Substitutions in a minibinder against a Pseudomonas rhodanese-related sulfurtransferase

Target sequence: MTRLLAVLMMLSMGFPVMAQQVPETIAGASTINVLQARILYEQGAMFVDVRPLREWSWGHVQGAAHLDIDTRFAHLATADIARDTPLVVYCDNDFSQRSAEAVRKAVSWGYSQVYFFRSGYFAWQLLDFPLDKGESNDSQLYAMSYGFKRLTD

Starting minibinder, 81 residues: MSLEFEVSRELIEEMAKAAKESKNPDEAKYRMNEILKKRFKERGLNADFDNLSDEQKSFIAYAYNRLLDYLYEKAKELLKQ

Co-folded model of the target and the binder:
Amino acid sequence: MTRLLAVLMMLSMGFPVMAQQVPETIAGASTINVLQARILYEQGAMFVDVRPLREWSWGHVQGAAHLDIDTRFAHLATADIARDTPLVVYCDNDFSQRSAEAVRKAVSWGYSQVYFFRSGYFAWQLLDFPLDKGESNDSQLYAMSYGFKRLTD
Amino acid sequence: MSLEFEVSRELIEEMAKAAKESKNPDEAKYRMNEILKKRFKERGLNADFDNLSDEQKSFIAYAYNRLLDYLYEKAKELLKQ
């Protein structure tokens, strides 16, 4: 019991902040922690995983759309979904640049409720929140879960 | 009392080995996350989580990611030697 608190106290007391390549805030988006992400999950927000297929397959938020930043994510630019759809965008953790890039793009495409889930999948799985392990057929889940079916056909 | 946990050289070296065996930085982070998660589970973290407040859970998740980043940077330093 107390050993976990000691680790956390050491971290809060003075470990150097590592190089900050991922911003804490992004204009037009709201940065959220893992508990706020869970609340949005229960409210039906669209979770967007921007990681490559292999990382998706190792584990992802249950029901998330797999929109790899280098390929399928661009489909959101022309997606036939309301631009006030709540989007929760995530990657591995705070230090992955991909989710920050994805958030900036979504805002630029006119999405008005973009949530930067900066602490990402590692925080989600640490707290044992709902998750799945992926299959190679992500396009079917992508199409069925978020109404992108017409765009991917 | 004495609640400090020291990050051991053995842990840093295990993290460095995982990074060396990885194809890219994202795979390295995934492997290192699995190592750190295993260490937290071995200490009963998941059972303790059920009894924590939401604020404590959020802080632990934040601190976990900070620790993972610190270990990742230390592993990179060892690989340069």
């Amino acid at each position: 019991m107390t050993r976990l608190l000691a680790v956390l106290m050491m971290l809060s007391m003075g470990f150097p902040v590592m190089a900050q390549q991922v911003p804490e805030t992004i204009a037009g988006a709201s940065t959220i922690n893992v508990l706020q992400a869970r609340i949005l999950y229960e409210q039906g927000a669209m979770f967007v995983d921007v990681r490559p297929l292999r990382e998706w397959s190792w584990g992802h938020v249950q029901g998330a759309a797999h929109l790899d930043i280098d390929t399928r994510f661009a489909h959101l630019a022309t997606a036939d979904i309301a631009r006030d759809t709540p989007l929760v965008v995530y990657c591995d953790n705070d230090f992955s640049q991909r989710s920050a890039e994805a958030v900036r793009k979504a805002v630029s495409w006119g999405y008005s409720q973009v949530y930067f889930f900066r602490s990402g999948y590692f925080a989600w799985q640490l707290l044992d929140f709902p998750l799945d392990k992926g299959e190679s057929n992500d396009s079917q889940l992508y199409a069925m879960s978020y109404g992108f079916k017409r765009l991917t056909d | 009392m004495s609640l400090e946990f020291e990050v051991s050289r053995e842990l840093i070296e295990e993290m460095a080995k995982a990074a060396k065996e990885s194809k890219n930085p994202d795979e390295a982070k995934y492997r290192m996350n699995e190592i750190l998660k295993k260490r937290f589970k071995e200490r009963g973290l998941n059972a303790d989580f059920d009894n924590l407040s939401d604020e404590q859970k959020s802080f632990i998740a934040y601190a976990y990611n900070r620790l993972l980043d610190y270990l990742y940077e230390k592993a990179k330093e060892l690989l340069k030697q």

The starting binder met the sulfurtransferase mainly through its second and fourth helices. The site combined a largely hydrophobic target helix (F122, A123, Q125, L126, L127) with target L35, W58 and F95, charged residues such as E55 and D92, and a nonpolar N-terminal stretch. Structures were computed, and binding changes reflect a model's assessment of each interface, not measurements. Each variant was made from, and compared with, the best design so far.

Variant 1. N24D was flagged for a large predicted gain in affinity. In a binder loop, N24 had no steady partner, whereas D24 formed a salt bridge with target R54. The new charge pair probably drove the gain, although the pose also shifted and binder E34 replaced K37 in hydrogen bonding to target Q125. N24D was carried forward.

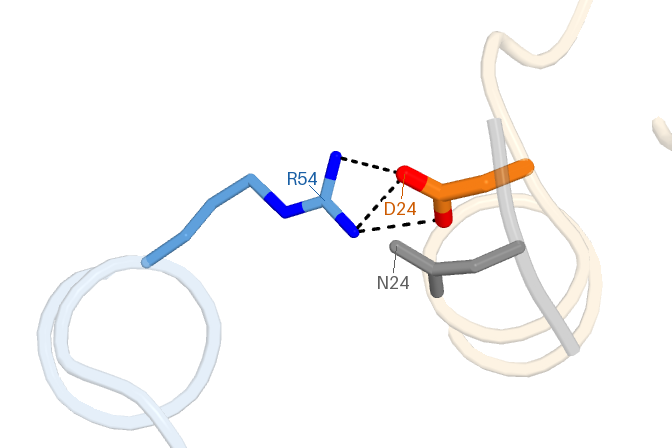
N24D beside target R54, with the old side chain gray, the new one orange and the target residue blue. In every panel, a dashed line is a polar contact in that particular model; the discussion ignores those that don't recur across predictions.

Variant 2. M32L, S58A, Y62Q and N65L seemed to leave predicted affinity higher. On binder helix 4, Q62 hydrogen bonded to target D94, which Y62 had only grazed. L65 traded hydrogen bonds to target D94 and the S119 backbone for packing against S119. A58 stayed on target L35 but lost the serine's bond to target N33, and binder position 32 had no steady contact either way. Glutamine may have taken over the polar role while leucine added packing, but neither was tested alone. All four were kept.

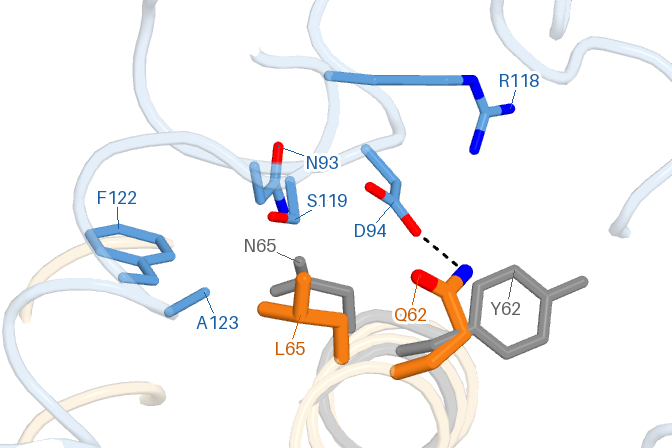
N65L and Y62Q near target D94, S119 and F122.

Variant 3. For K37H, D54A, K57M and Y64M, the model expected binding to fall sharply. H37 on binder helix 2 added hydrogen bonds to target D128 and the Q125 backbone. On helix 4, M57 lay against target L35 and F129, A54 loosened from L35, and M64 stayed on target L126. The pose moved and binder E27 lost a salt bridge to target R54, so local gains may have cost fit elsewhere. The set was dropped.

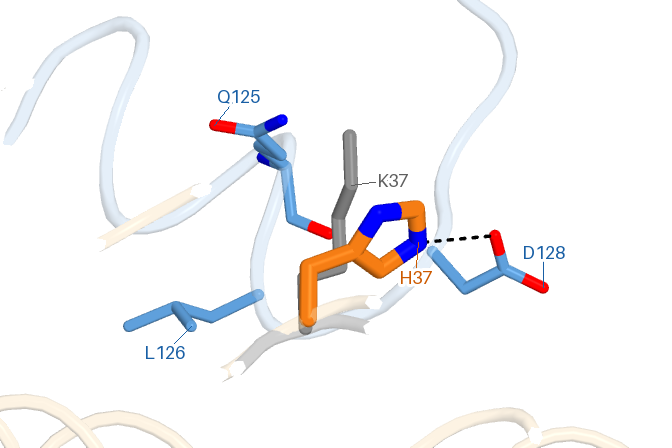
K37H near target Q125, L126 and D128, with the old binder laid onto the new pose.

Variant 4. Put simply, Y30H and A61V were predicted to make the binder stick more tightly. H30 on binder helix 2 rested on target W58, as the tyrosine had. On helix 4, A61 had scarcely reached the target, while V61 packed against its V34, A123 and L127. Better filling of that hydrophobic patch is a plausible cause, though H30 may have contributed. Both were kept.

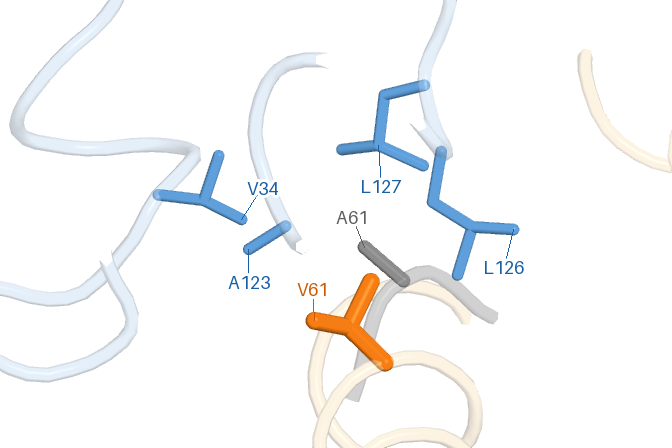
A61V among target V34, A123, L126 and L127.

Variant 5. E14A, H30E, N33K and L65E were together classed by the model as strongly affinity-reducing. No reliable pose emerged. Binder E14 had made no steady contact, but H30, N33 and L65 had lain against target W58, F122 and S119 respectively, so new charges at packed positions were possible causes. None was kept.

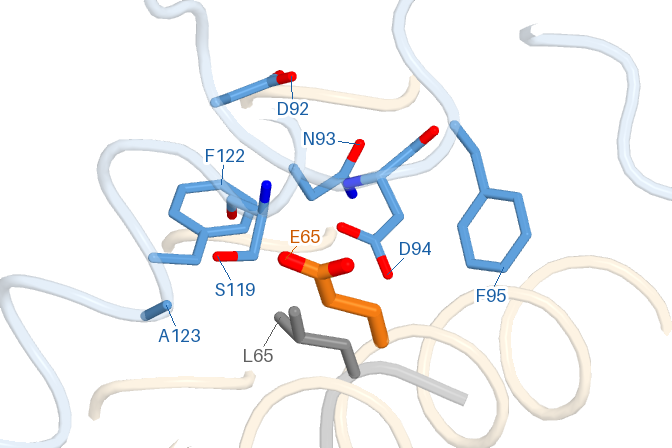
L65E near target D92, D94 and S119, with the variant laid onto the earlier pose.

Variant 6. The K29M and K41R variant was predicted to be a much weaker binder than the best design so far, and could not be placed with confidence. On binder helix 2, K29 had paired with target D92 and K41 with target D128. Methionine cannot form a salt bridge while arginine can, which points to K29M without isolating it. Both lysines stayed.

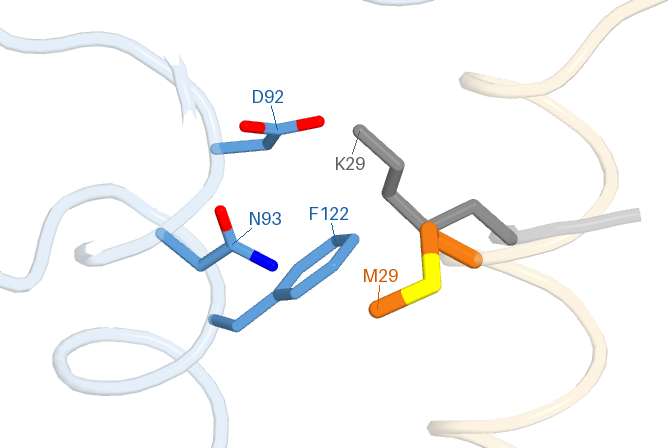
K29M near target D92, N93 and F122, with the variant laid onto the earlier pose.

Variant 7. K23E with K57L was flagged for a large predicted loss of affinity. Binder loop position 23 had no steady contact before or after. On helix 4, L57 lost the lysine's faint touch on target L35 as the pose shifted. These contacts did not explain so large a drop. The pair was discarded.

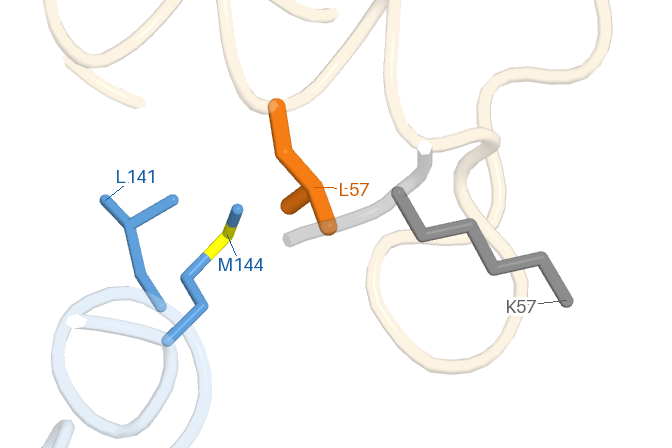
K57L with target L141 and M144, with the old binder laid onto the new pose.

Variant 8. H30E and I60F appeared to leave modelled affinity far lower. Binder E30 still lay on target W58, and F60 on helix 4 reached target L4 and L8, where I60 had no steady contact. A carboxylate may suit tryptophan less well than a ring does, or the bulkier F60 may have strained the binder's packing. Neither was kept.

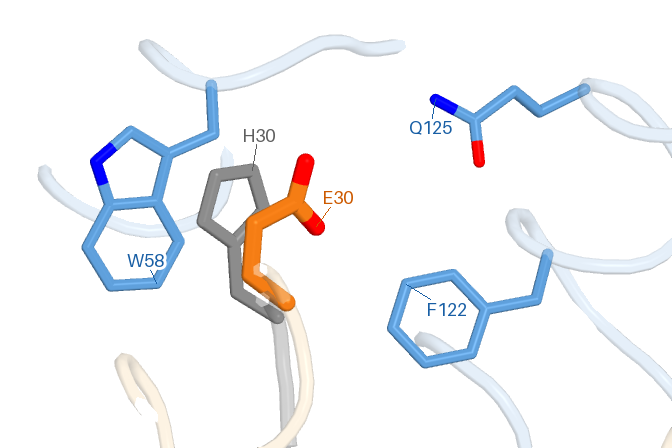
H30E near target W58, F122 and Q125.

Variant 9. For M1Y, D24K, K37H and F40Y, binding was expected to fall steeply. Binder H37 and Y40 gained packing on target L126, and position 1 stayed out of contact. K24 lost the salt bridge to target R54, making that charge reversal the likeliest cause in light of variant 1. The set was dropped.

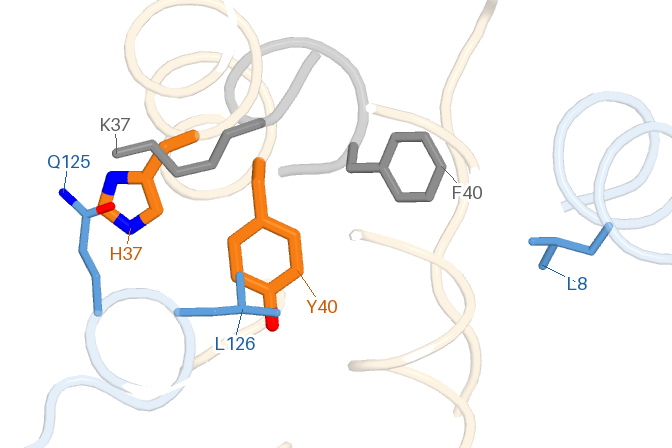
K37H and F40Y near target L8, Q125 and L126.

Variant 10. In short, K23E alone was predicted to leave the binder sticking about as before. Neither side chain at this loop position held a target contact, and the substitution was evidently not enough to cause the loss in variant 7. It was not adopted.

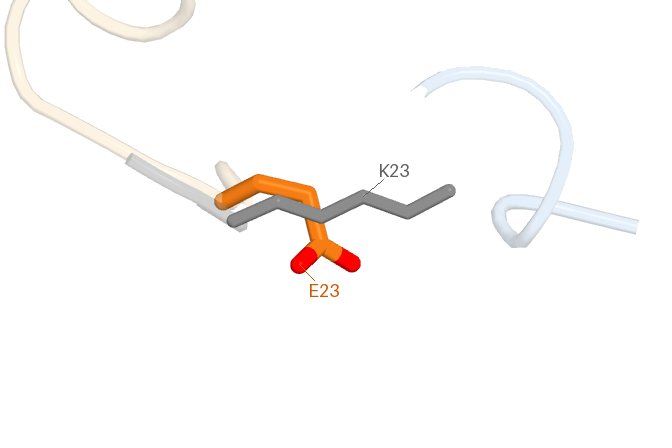
K23E, with no target residue close enough to draw.

Variant 11. E4R, H30E, N33R and L65E received a computed classification of strongly affinity-reducing. Binder R4 brushed target F15 in place of L11, and E30 stayed on target W58. R33 gained a salt bridge to target D92, and E65 a hydrogen bond to target S119. These bonds may not have repaid the cost of partly burying charges. None was kept.

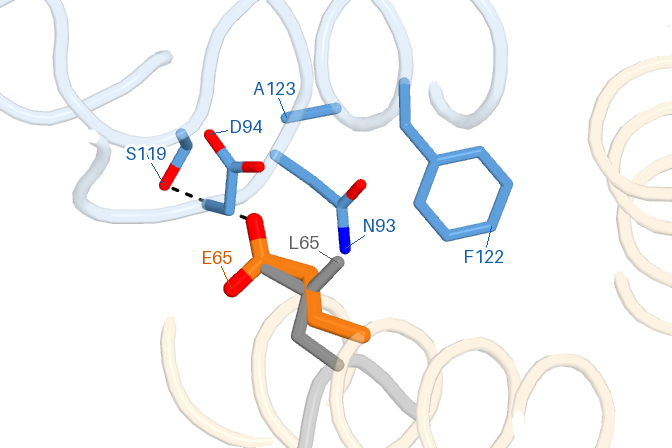
L65E near target D94, S119 and F122.

Variant 12. The S8T variant was about level with the best design so far in predicted binding. Neither serine nor threonine at this helix 1 position steadily touched the target, which fits a neutral result. S8 stayed.

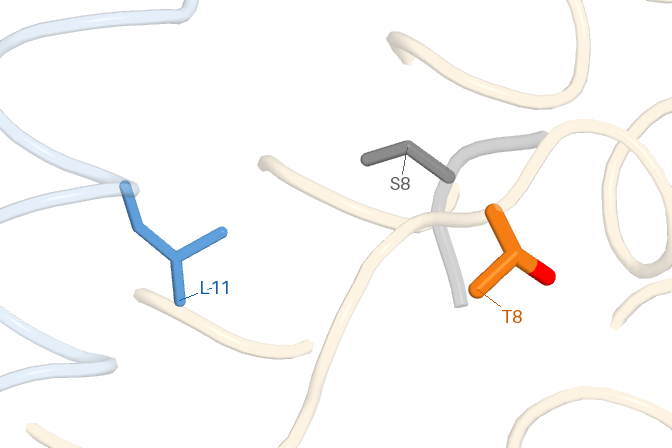
S8T near target L11.

Variant 13. E4P with L65D was flagged for a large predicted affinity loss. Binder L65 had packed against target S119, whereas D65 sat against target D94, suggesting repulsion between the acids. Position 4 lost its light touch on target L11, and proline could also have disturbed binder helix 1. Both were dropped.

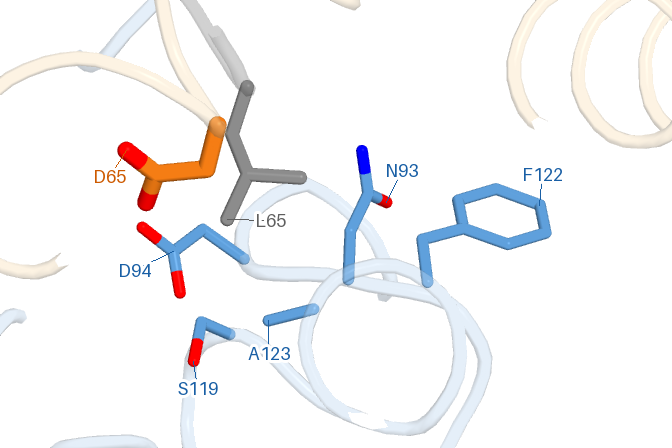
L65D near target N93, D94 and S119.

Variant 14. D48Q, L52F, F59Q and I60V seemed to leave predicted affinity where it was. None of these binder positions had held a steady contact. Afterwards F52 lay on target L4, Q59 lay on target L5 and V60 grazed it, while Q48 remained free. Extra contact with the target's N-terminus apparently offered little. The set was not adopted.

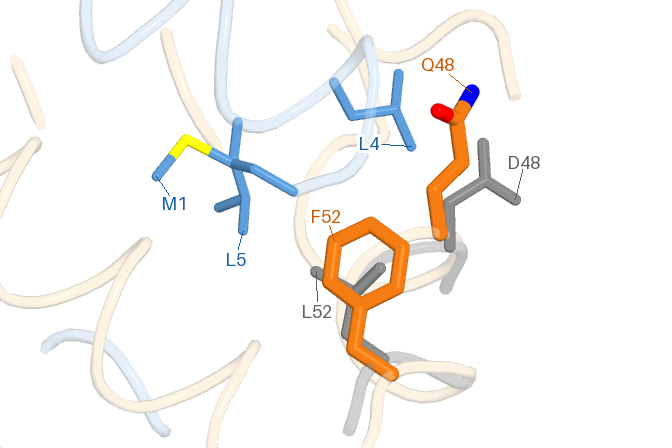
L52F and D48Q near target M1, L4 and L5.

Variant 15. For E4L, N33D, E34Q and G44Y, the model expected binding to hold. Binder D33 preserved the asparagine's packing on target F122 and its hydrogen bond to target Q125. Q34 lost its own bond to Q125, but binder K37 gained one, perhaps compensating. Binder L4 and Y44 had no steady contacts. None was carried forward.

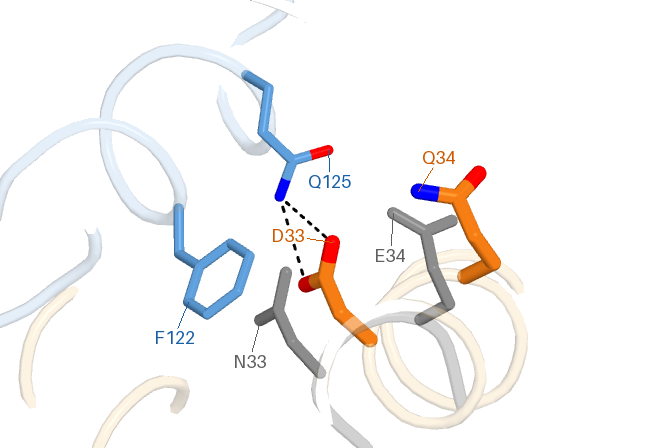
N33D and E34Q near target F122 and Q125.

Variant 16. Put simply, E34N, L52E, D54E and Y70W were predicted to make the binder stick less tightly. The shorter N34 lost the hydrogen bond to target Q125, and W70 on helix 4 lay on target M13 instead of F15 and P16. Either could have mattered, while E54 stayed on target L35 and position 52 stayed out of contact. The set was dropped.

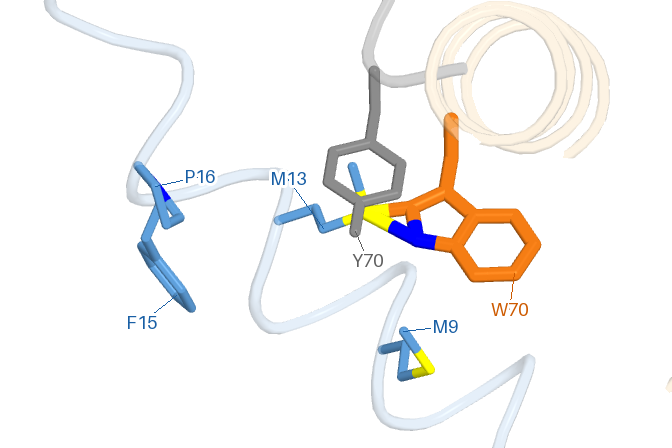
Y70W near target M13, F15 and P16.

Variant 17. K57L alone was classed by the model as affinity-neutral. Leucine packed against target L35, which the lysine had only brushed, without evident benefit. Since K23E was also neutral alone, the loss in variant 7 apparently needed both, for reasons the contacts did not reveal. K57 stayed.

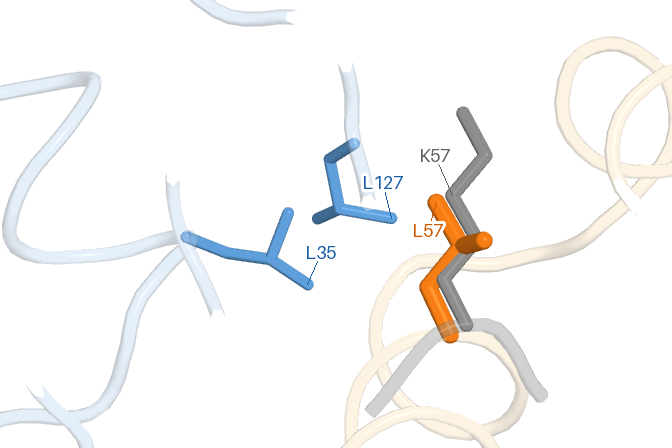
K57L near target L35 and L127.

Variant 18. The E4R, D24N, H30E and N33R variant was predicted to bind far more weakly than the best design so far, and gave no dependable pose. It removed the charge that had paired with target R54 and placed new charges where the binder had met target W58 and F122. Any of these could have contributed, and none was kept.

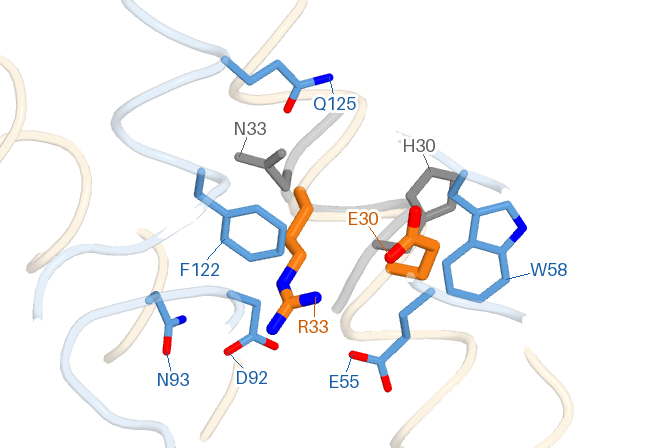
N33R and H30E near target W58, D92 and F122, with the variant laid onto the earlier pose.

The best design overall was variant 4, carrying N24D, Y30H, M32L, S58A, A61V, Y62Q and N65L. It had a confidently modelled interface and was predicted to bind far better than the start.

Final sequence: MSLEFEVSRELIEEMAKAAKESKDPDEAKHRLNEILKKRFKERGLNADFDNLSDEQKAFIVQAYLRLLDYLYEKAKELLKQ

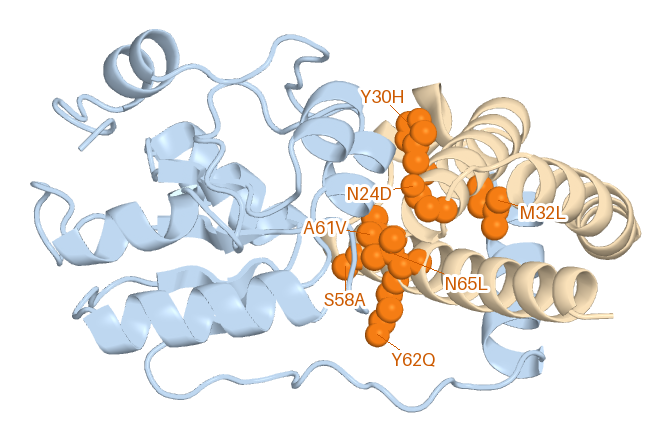
The final complex, with the target pale blue, the binder pale orange and side chains that differ from the start as orange spheres.

The predictions favored complementary charges around a hydrophobic center. An acid at binder position 24, facing target R54, was the only gain traced to a single substitution. Binder K29 and K41 paired with target D92 and D128, and changing both was costly. On helix 2, the favored design had a ring at 30 against target W58 and polar side chains at 33 and 34 bonding to target Q125. On helix 4, it had valine at 61 against target V34, A123 and L127, and leucine at 65 against target S119, both introduced alongside other substitutions. Binder Y64, L68 and Y70 covered target L126, F122 and F15.

The predictions disfavored variants that removed the acid at binder position 24, put an acid at 30 or 65, or placed lysine or arginine at 33 or histidine at 37, although each of these came only in combination. Added contacts with the target's N-terminus or L35 brought no predicted gain.